# A nanobody against PTS transporter subunit EIIB

The starting design is a nanobody (VHH) modelled against the EIIB subunit of a gammaproteobacterial PTS transporter.

Target: MNVHEAEKWLSALGGRANVLQLDAVAMTRLRVELGDGSVLSESQLTALGCQGVSQLESGVWHLLIGDKASGLGEALE

Starting binder: QVQLVESGGGLVQAGGSLRLSCAASGSTISGKRAGWYRQAPGKQRELVAAINSWGDIYYADSVKGRFTLSRDNAKNTVYLQMNSLKPEDTAVYYCNVYEGDDYWGQGTQVTVSS

Predicted starting complex, target first:
Amino acid sequence: MNVHEAEKWLSALGGRANVLQLDAVAMTRLRVELGDGSVLSESQLTALGCQGVSQLESGVWHLLIGDKASGLGEALE
Amino acid sequence: QVQLVESGGGLVQAGGSLRLSCAASGSTISGKRAGWYRQAPGKQRELVAAINSWGDIYYADSVKGRFTLSRDNAKNTVYLQMNSLKPEDTAVYYCNVYEGDDYWGQGTQVTVSS
């Protein structure tokens, strides 16, 4: 996972300040907590390789991104 | 196990200011998501402001320009400076820190009278 790919993910999530928390979970998912969730675009996430989006509660989402979840989590640290 | 203790709430007239403090123990808060939520009677808890692990700060639109979140890593404490307070800011304010799970304080009441 390179810096440019990680930056594209942050942009799709509304910018770095909009990402309150990000964790890789279950090897294949990102758990993200966002300040403003209305920025999420299905087409933009799909273009990045996201295969599914589930809202768990207000402001918290799971993104199914496959086995790159851990690499993306580490790159964004 | 993280413990959070809020303080600084109270009764204040509209236009006034309060500074909330959240002292953390049991873990350091440096580099972790921390922030403030509030809940008014009969309403859902809402995010007020948070600092993420990168140090960026998010503010809800309703408080931008009036509230300032800060963190003192040496004191392991998060602050919320609330200026130009309005009656609609009346709520119980909760400090929150994320460390593998969400940890919450007991809450501190803020009441803004007209």
């Amino acid at each position: 996972m390179n810096v440019h790919e990680a930056e594209k993910w942050l942009s799709a999530l509304g910018g770095r300040a909009n990402v309150l928390q990000l964790d890789a979970v279950a090897m294949t998912r990102l758990r993200v907590e966002l300040g403003d969730g209305s920025v999420l675009s299905e087409s933009q996430l799909t273009a990045l390789g996201c295969q599914g989006v589930s809202q768990l509660e207000s402001g918290v989402w799971h993104l199914l991104i496959g086995d790159k979840a851990s690499g993306l989590g580490e790159a964004l640290e | 196990q993280v413990q959070l203790v809020e303080s600084g709430g109270g009764l204040v007239q509209a236009g006034g200011s309060l500074r909330l403090s959240c002292a953390a123990s049991g873990s350091t808060i440096s580099g972790k998501r921390a922030g403030w939520y509030r809940q008014a009677p009969g309403k859902q808890r809402e995010l007020v402001a948070a600092i993420n692990s990168w140090g960026d700060i998010y503010y809800a639109d309703s408080v931008k320009g009036r509230f300032t979140l800060s963190r003192d890593n040496a004191k392991n404490t998060v602050y919320l400076q609330m200026n130009s307070l309005k009656p609609e800011d009346t709520a119980v304010y909760y400090c929150n820190v994320y460390e593998g799970d969400d940890y919450w304080g007991q809450g501190t009441q803020v009441t803004v009278s007209s």

Numbering is sequential along each chain rather than by an antibody scheme. Nothing is measured in the laboratory: structures and outcomes alike are computed.

The binder's CDR2 lies against target R16 to L20 and reaches G35 and L76. Binder R33 (CDR1) and Y37 (framework) engage target E33, while Y98 (CDR3) rests on target Q21, D23 and R31. Each variant is built on and compared with the running best, initially this design.

## D102E

Binder D102, in CDR3, lies near the like-charged target E33. In the D102E variant, the predicted hold on the target is about the same, and the mutation is dropped. The longer glutamate forms a salt bridge with target R31 but lies near both E33 and E57, so attraction and repulsion may cancel.

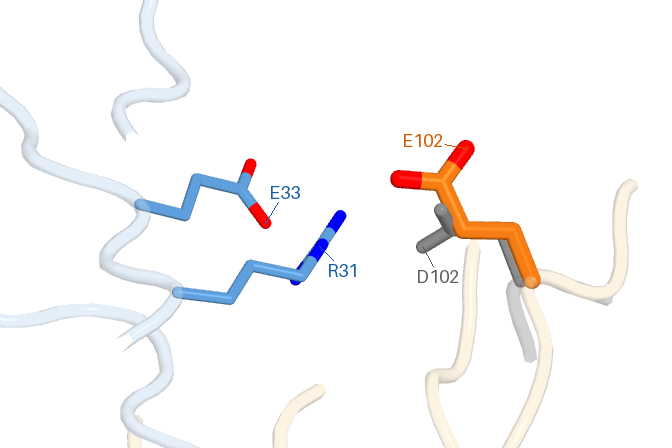
D102E near target R31 and E33, with the old side chain gray, the new one orange and target residues blue. Only one of the repeated predictions is pictured each time, with dashes for its possible hydrogen bonds; the text counts only contacts that most of the models share.

## N52D, W54Q, Y58F and Y98F

Binder N52, W54 and Y58 all hydrogen-bond to target backbone and pack around R16, L20, G35 and L76, while Y98 bonds to target D23. Given these mutations, the model expects greatly diminished binding, and they are discarded. No reliable pose emerges. Several hydrogen-bonding groups and a large ring change together, so no single mutation can be blamed.

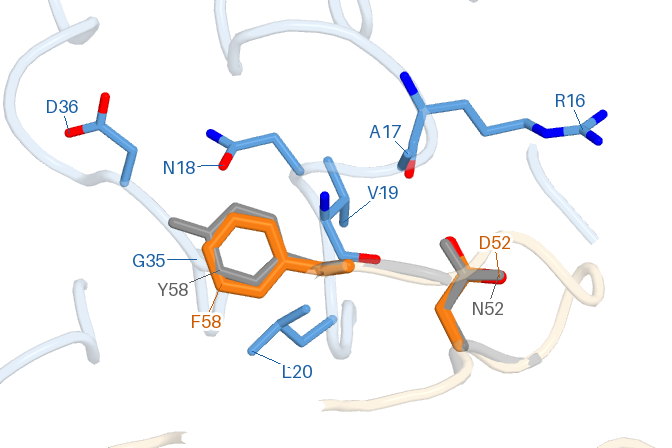
Y58F and N52D laid onto the earlier pose, near target R16, V19, L20 and G35.

## A50M, D56S, Y58R and D102T

Binder A50 and Y58 touch target L20, D56 pairs with target R16, and D102 neighbors target E33. All told, this variant is predicted to bind far more weakly and is set aside. Its placement is uncertain. Crowding at L20 or losing the R16 salt bridge could contribute.

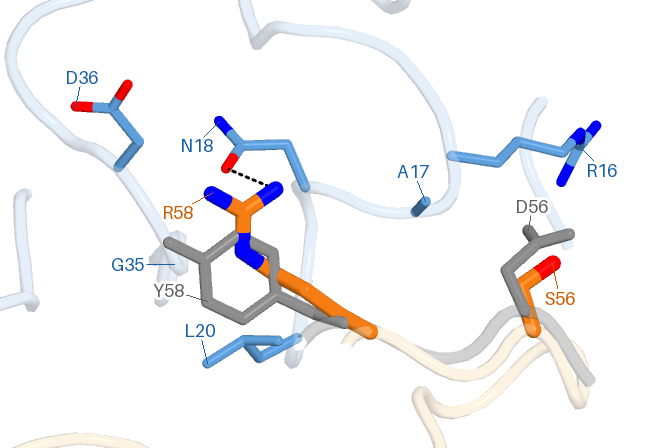
Y58R and D56S near target R16, L20 and G35.

## R33I

Binder R33 lies against target L20 and forms a salt bridge with target E33. With isoleucine here, the computed outcome is a steep decline, so arginine stays. The model finds no dependable pose, suggesting that a hydrocarbon cannot replace the positive charge facing E33.

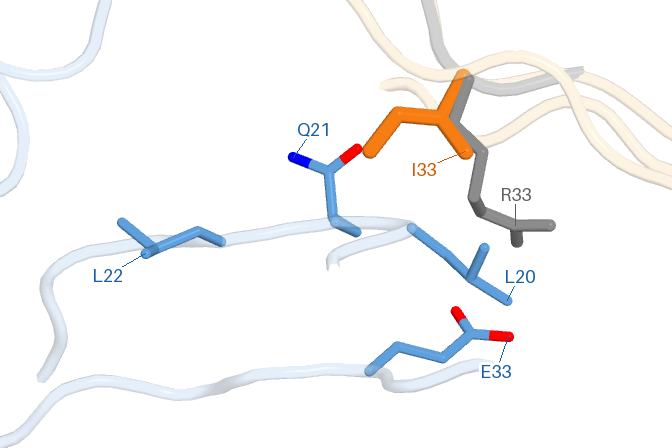
R33I laid onto the earlier pose, near target L20 and E33.

## Y58T

Binder Y58 covers target L20 and G35 and bonds to the G35 backbone. Introducing Y58T decreases predicted affinity, and it is not kept. Threonine retains L20 and bonds to the target A17 backbone but loses G35, probably being too short to span this surface.

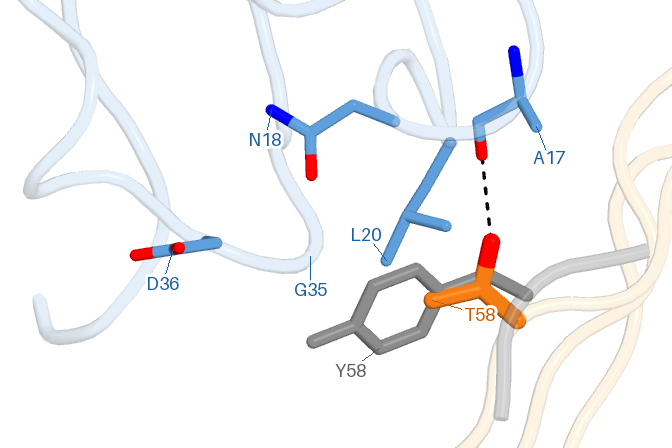
Y58T near target A17, L20 and G35.

## S53K

Binder S53, in CDR2, has no lasting target contact. In the S53K variant, the modelled hold is stronger, making it the running best. Lysine only grazes target L22, L76 and E77, and binder D56 loses its packing against target R16. A positive charge near acidic E77 may help, though such light contacts explain little.

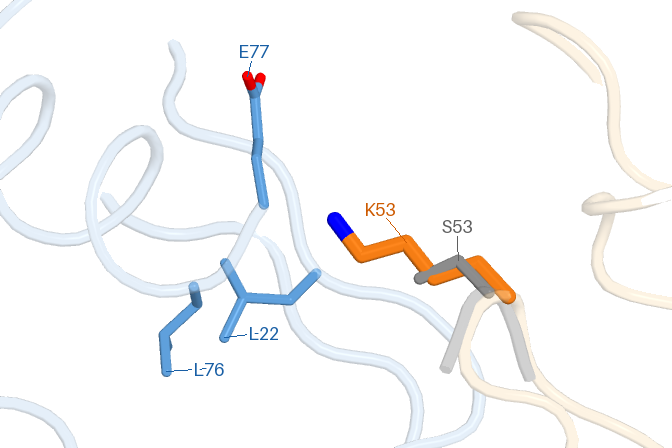
S53K near target L22, L76 and E77.

## R33K

Binder R33 still touches target L20 and pairs with target E33. Given R33K, the model expects improved binding, and lysine is carried forward. Both contacts persist, and binder Y98 gains packing against target D23. The smaller charged tip may let the surrounding interface settle more closely.

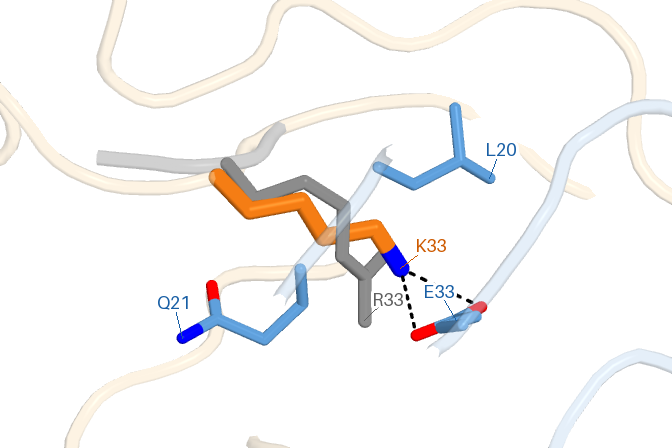
R33K near target L20, Q21 and E33.

## T28S

Binder T28, in CDR1, makes no stable contact with the target. The T28S variant is predicted to bind much as before and is not adopted. Serine also stays clear, so the lost methyl group presumably matters little.

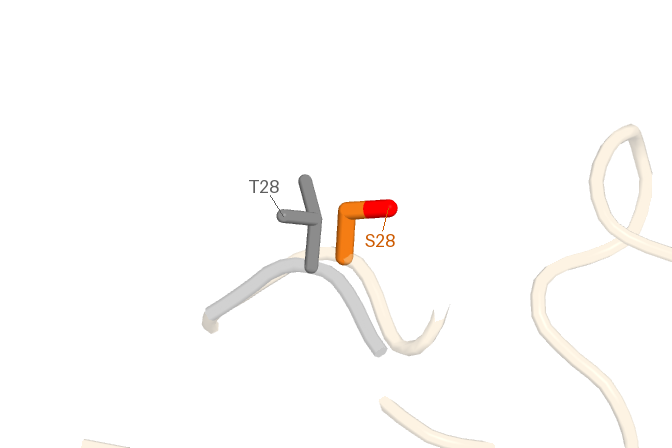
T28S, with no target residue close enough to draw.

## T28S, Y58F, E99L and D101R

Of these binder residues, only Y58 consistently touches the target, at L20 and G35. The computed outcome is essentially no change, and the running best stands. Phenylalanine adds contact with target N18 and D36, binder Y98 loses its packing on target D23, and the other mutated residues remain off the interface. The hydroxyl at position 58 appears dispensable in this combination.

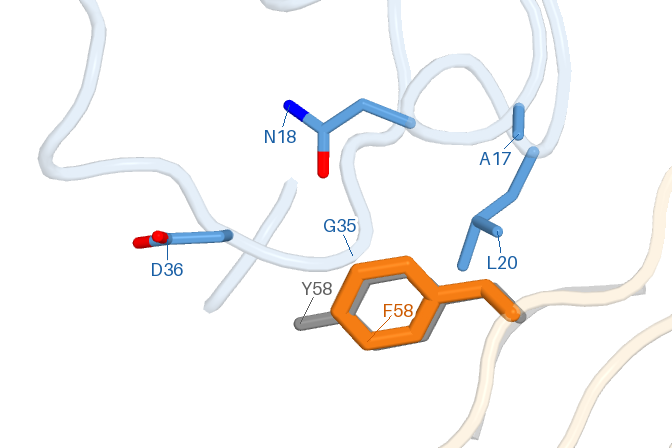
Y58F near target N18, L20, G35 and D36.

## N52K

Binder N52 bonds to the backbone of target R16 and V19 and touches L20. Introducing N52K lowers predicted affinity, so asparagine remains. Lysine keeps these bonds and adds one to target A17, while binder K53 pairs with target E77. However, binder A50 loses target L20 and W54 loses its packing on R16 and V19, suggesting that the long chain displaces its neighbors.

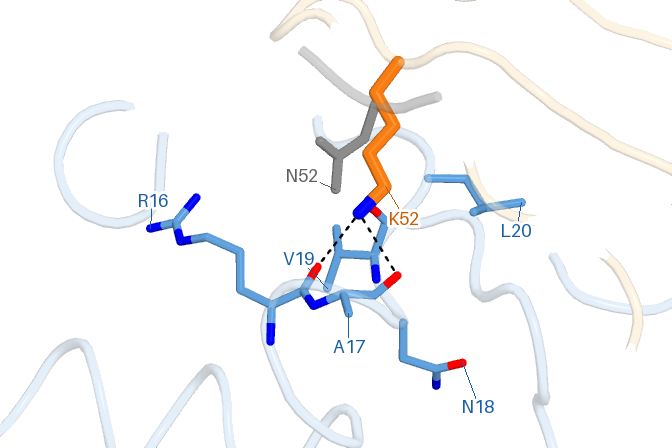
N52K near target R16, A17, V19 and L20.

## W54N

Binder W54 rests on target R16, V19 and L76 and bonds to the L76 backbone. In the W54N variant, the predicted hold is weaker, and tryptophan is retained. Asparagine merely brushes target R16 and E77, and binder D56 loses its salt bridge to R16. A new pairing of binder K53 with E77 apparently cannot replace the indole's broad surface.

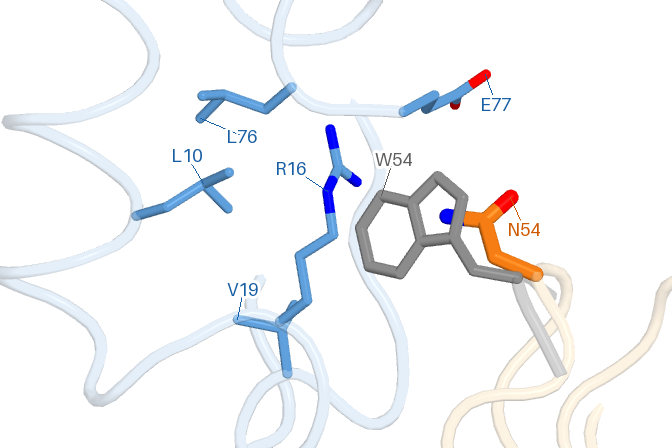
W54N near target R16, V19, L76 and E77.

## Y98L

Binder Y98 contacts target Q21, D23 and R31, hydrogen-bonding to D23. Given Y98L, the model expects diminished binding, and the mutation is dropped. Leucine touches only Q21, probably lacking both the reach and the polar tip that this patch favors.

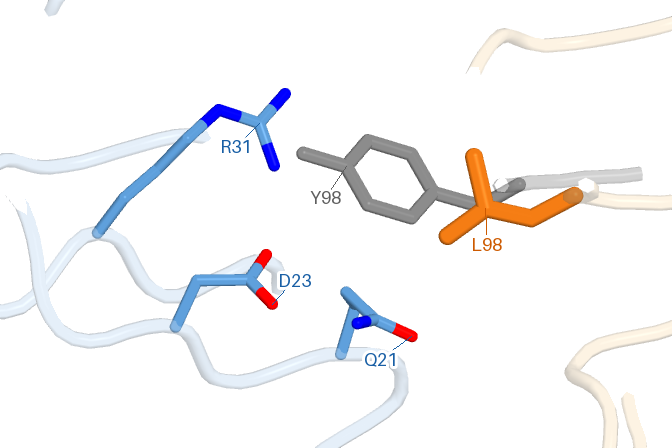
Y98L near target Q21, D23 and R31.

## K53R, Y58F, D101R and D102N

In the running best, binder K53 bonds to the target L76 backbone, Y58 covers target L20 and G35, and D101 has no steady partner. Binder D102 pairs with target R31 but sits near E33. All told, this variant is predicted to bind more strongly, and all four mutations are carried forward.

Binder R53 bonds to the target L22 backbone, F58 adds target N18 and D36, and R101 remains free. Binder N102 hydrogen-bonds to target E33, while Y37 loses its own bond there. Relieving repulsion at E33 is a plausible benefit, but no mutation can be credited alone.

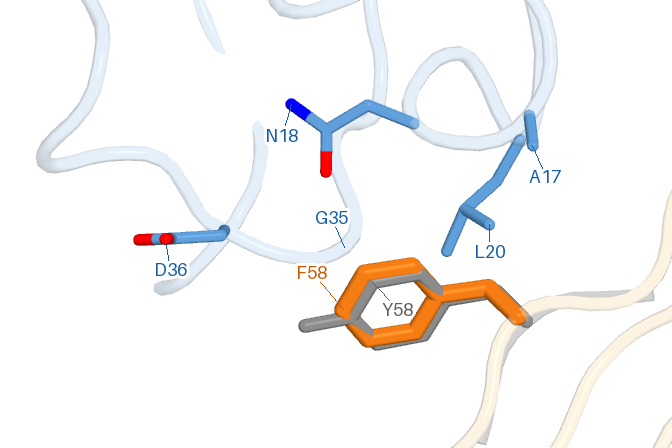
Y58F near target N18, L20, G35 and D36.

## K33R

Binder K33 touches target L20 and pairs with target E33. With arginine restored, the computed outcome is a large decline, so lysine stays. Arginine makes the same contacts, but binder A50 loses target L20 and Y98 loses its packing on target D23. This again suggests that the bulkier tip disturbs its neighbors, although these small losses hardly explain the size of the effect.

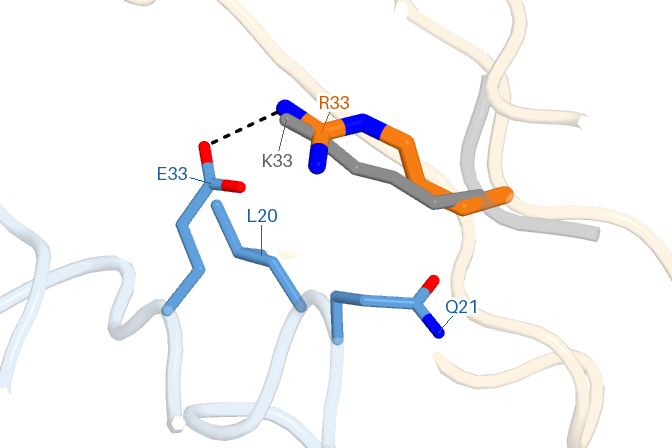
K33R near target L20, Q21 and E33.

## N52V

Binder N52 links to the backbone of target R16 and V19. Introducing N52V sharply decreases predicted affinity, and it is discarded. Valine touches target L20 but cannot form those hydrogen bonds. Binder A50, W54 and D56 also lose contacts, so asparagine probably positions the whole loop.

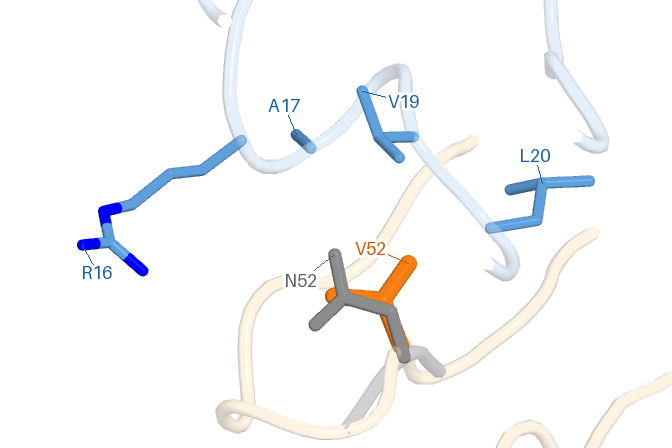
N52V near target R16, V19 and L20.

## N52T, F58M, Y98D and N102R

Binder N52 bonds to target backbone, F58 spans target N18, L20, G35 and D36, Y98 bonds to target D23, and N102 to target E33. In this variant, the modelled hold is far weaker, and the running best is unchanged.

Binder T52 loses the backbone bonds, and M58 touches only G35. Binder D98 pairs with target R31 but lies near acidic D23 and E33, while R102 pairs with target E33 and E57 but approaches R31. The new salt bridges apparently cannot offset the repulsions and lost contacts, whose separate effects are unresolved.

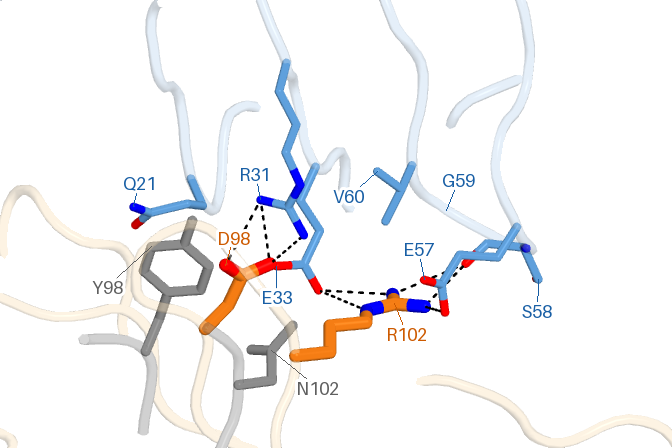
Y98D and N102R near target Q21, R31, E33 and E57.

## Y98Q

Binder Y98 lies against target Q21 and D23 and bonds to D23. Given Y98Q, the model expects diminished binding, so tyrosine stays. Glutamine keeps the hydrogen bond but packs only on Q21, and target E33 bonds to binder Y37 instead of N102. Together with the leucine result, this suggests that the ring itself matters.

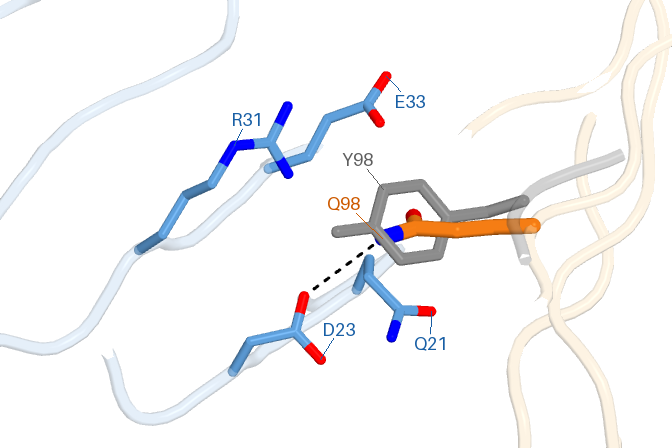
Y98Q near target Q21, D23, R31 and E33.

## The final design

The best design overall carries R33K, S53R, Y58F, D101R and D102N. It is predicted to bind far better than the start, with a confidently modelled interface.

Final binder: QVQLVESGGGLVQAGGSLRLSCAASGSTISGKKAGWYRQAPGKQRELVAAINRWGDIFYADSVKGRFTLSRDNAKNTVYLQMNSLKPEDTAVYYCNVYEGRNYWGQGTQVTVSS

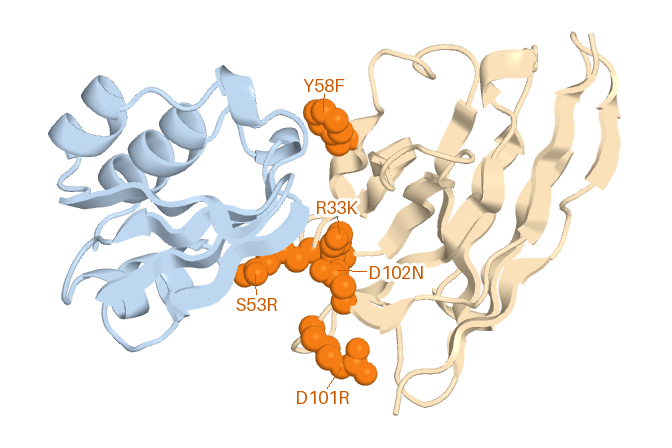
The final complex, with the target pale blue, the binder pale orange and side chains differing from the start as orange spheres.

## What the predictions favor

The interface centers on target L20, surrounded by binder K33, L47, A50, N52 and F58. The predictions favor lysine at binder position 33, opposite target E33, and a compact asparagine at 52 for the backbone of target R16 and V19. They also favor rings: tryptophan at 54 against target R16, V19 and L76, phenylalanine or tyrosine at 58 over L20 and G35, and tyrosine at 98 against Q21 and D23.

A long basic residue suits binder position 53. D56, paired with target R16, and neutral N102, beside target E33, belong to the best design, but neither was tested alone.

The predictions argue against arginine or isoleucine at 33, a long or nonpolar residue at 52, and replacing the rings with smaller side chains. Extra salt bridges do not guarantee a predicted gain, particularly around target R31 and E33, where either charge has a like-charged neighbor.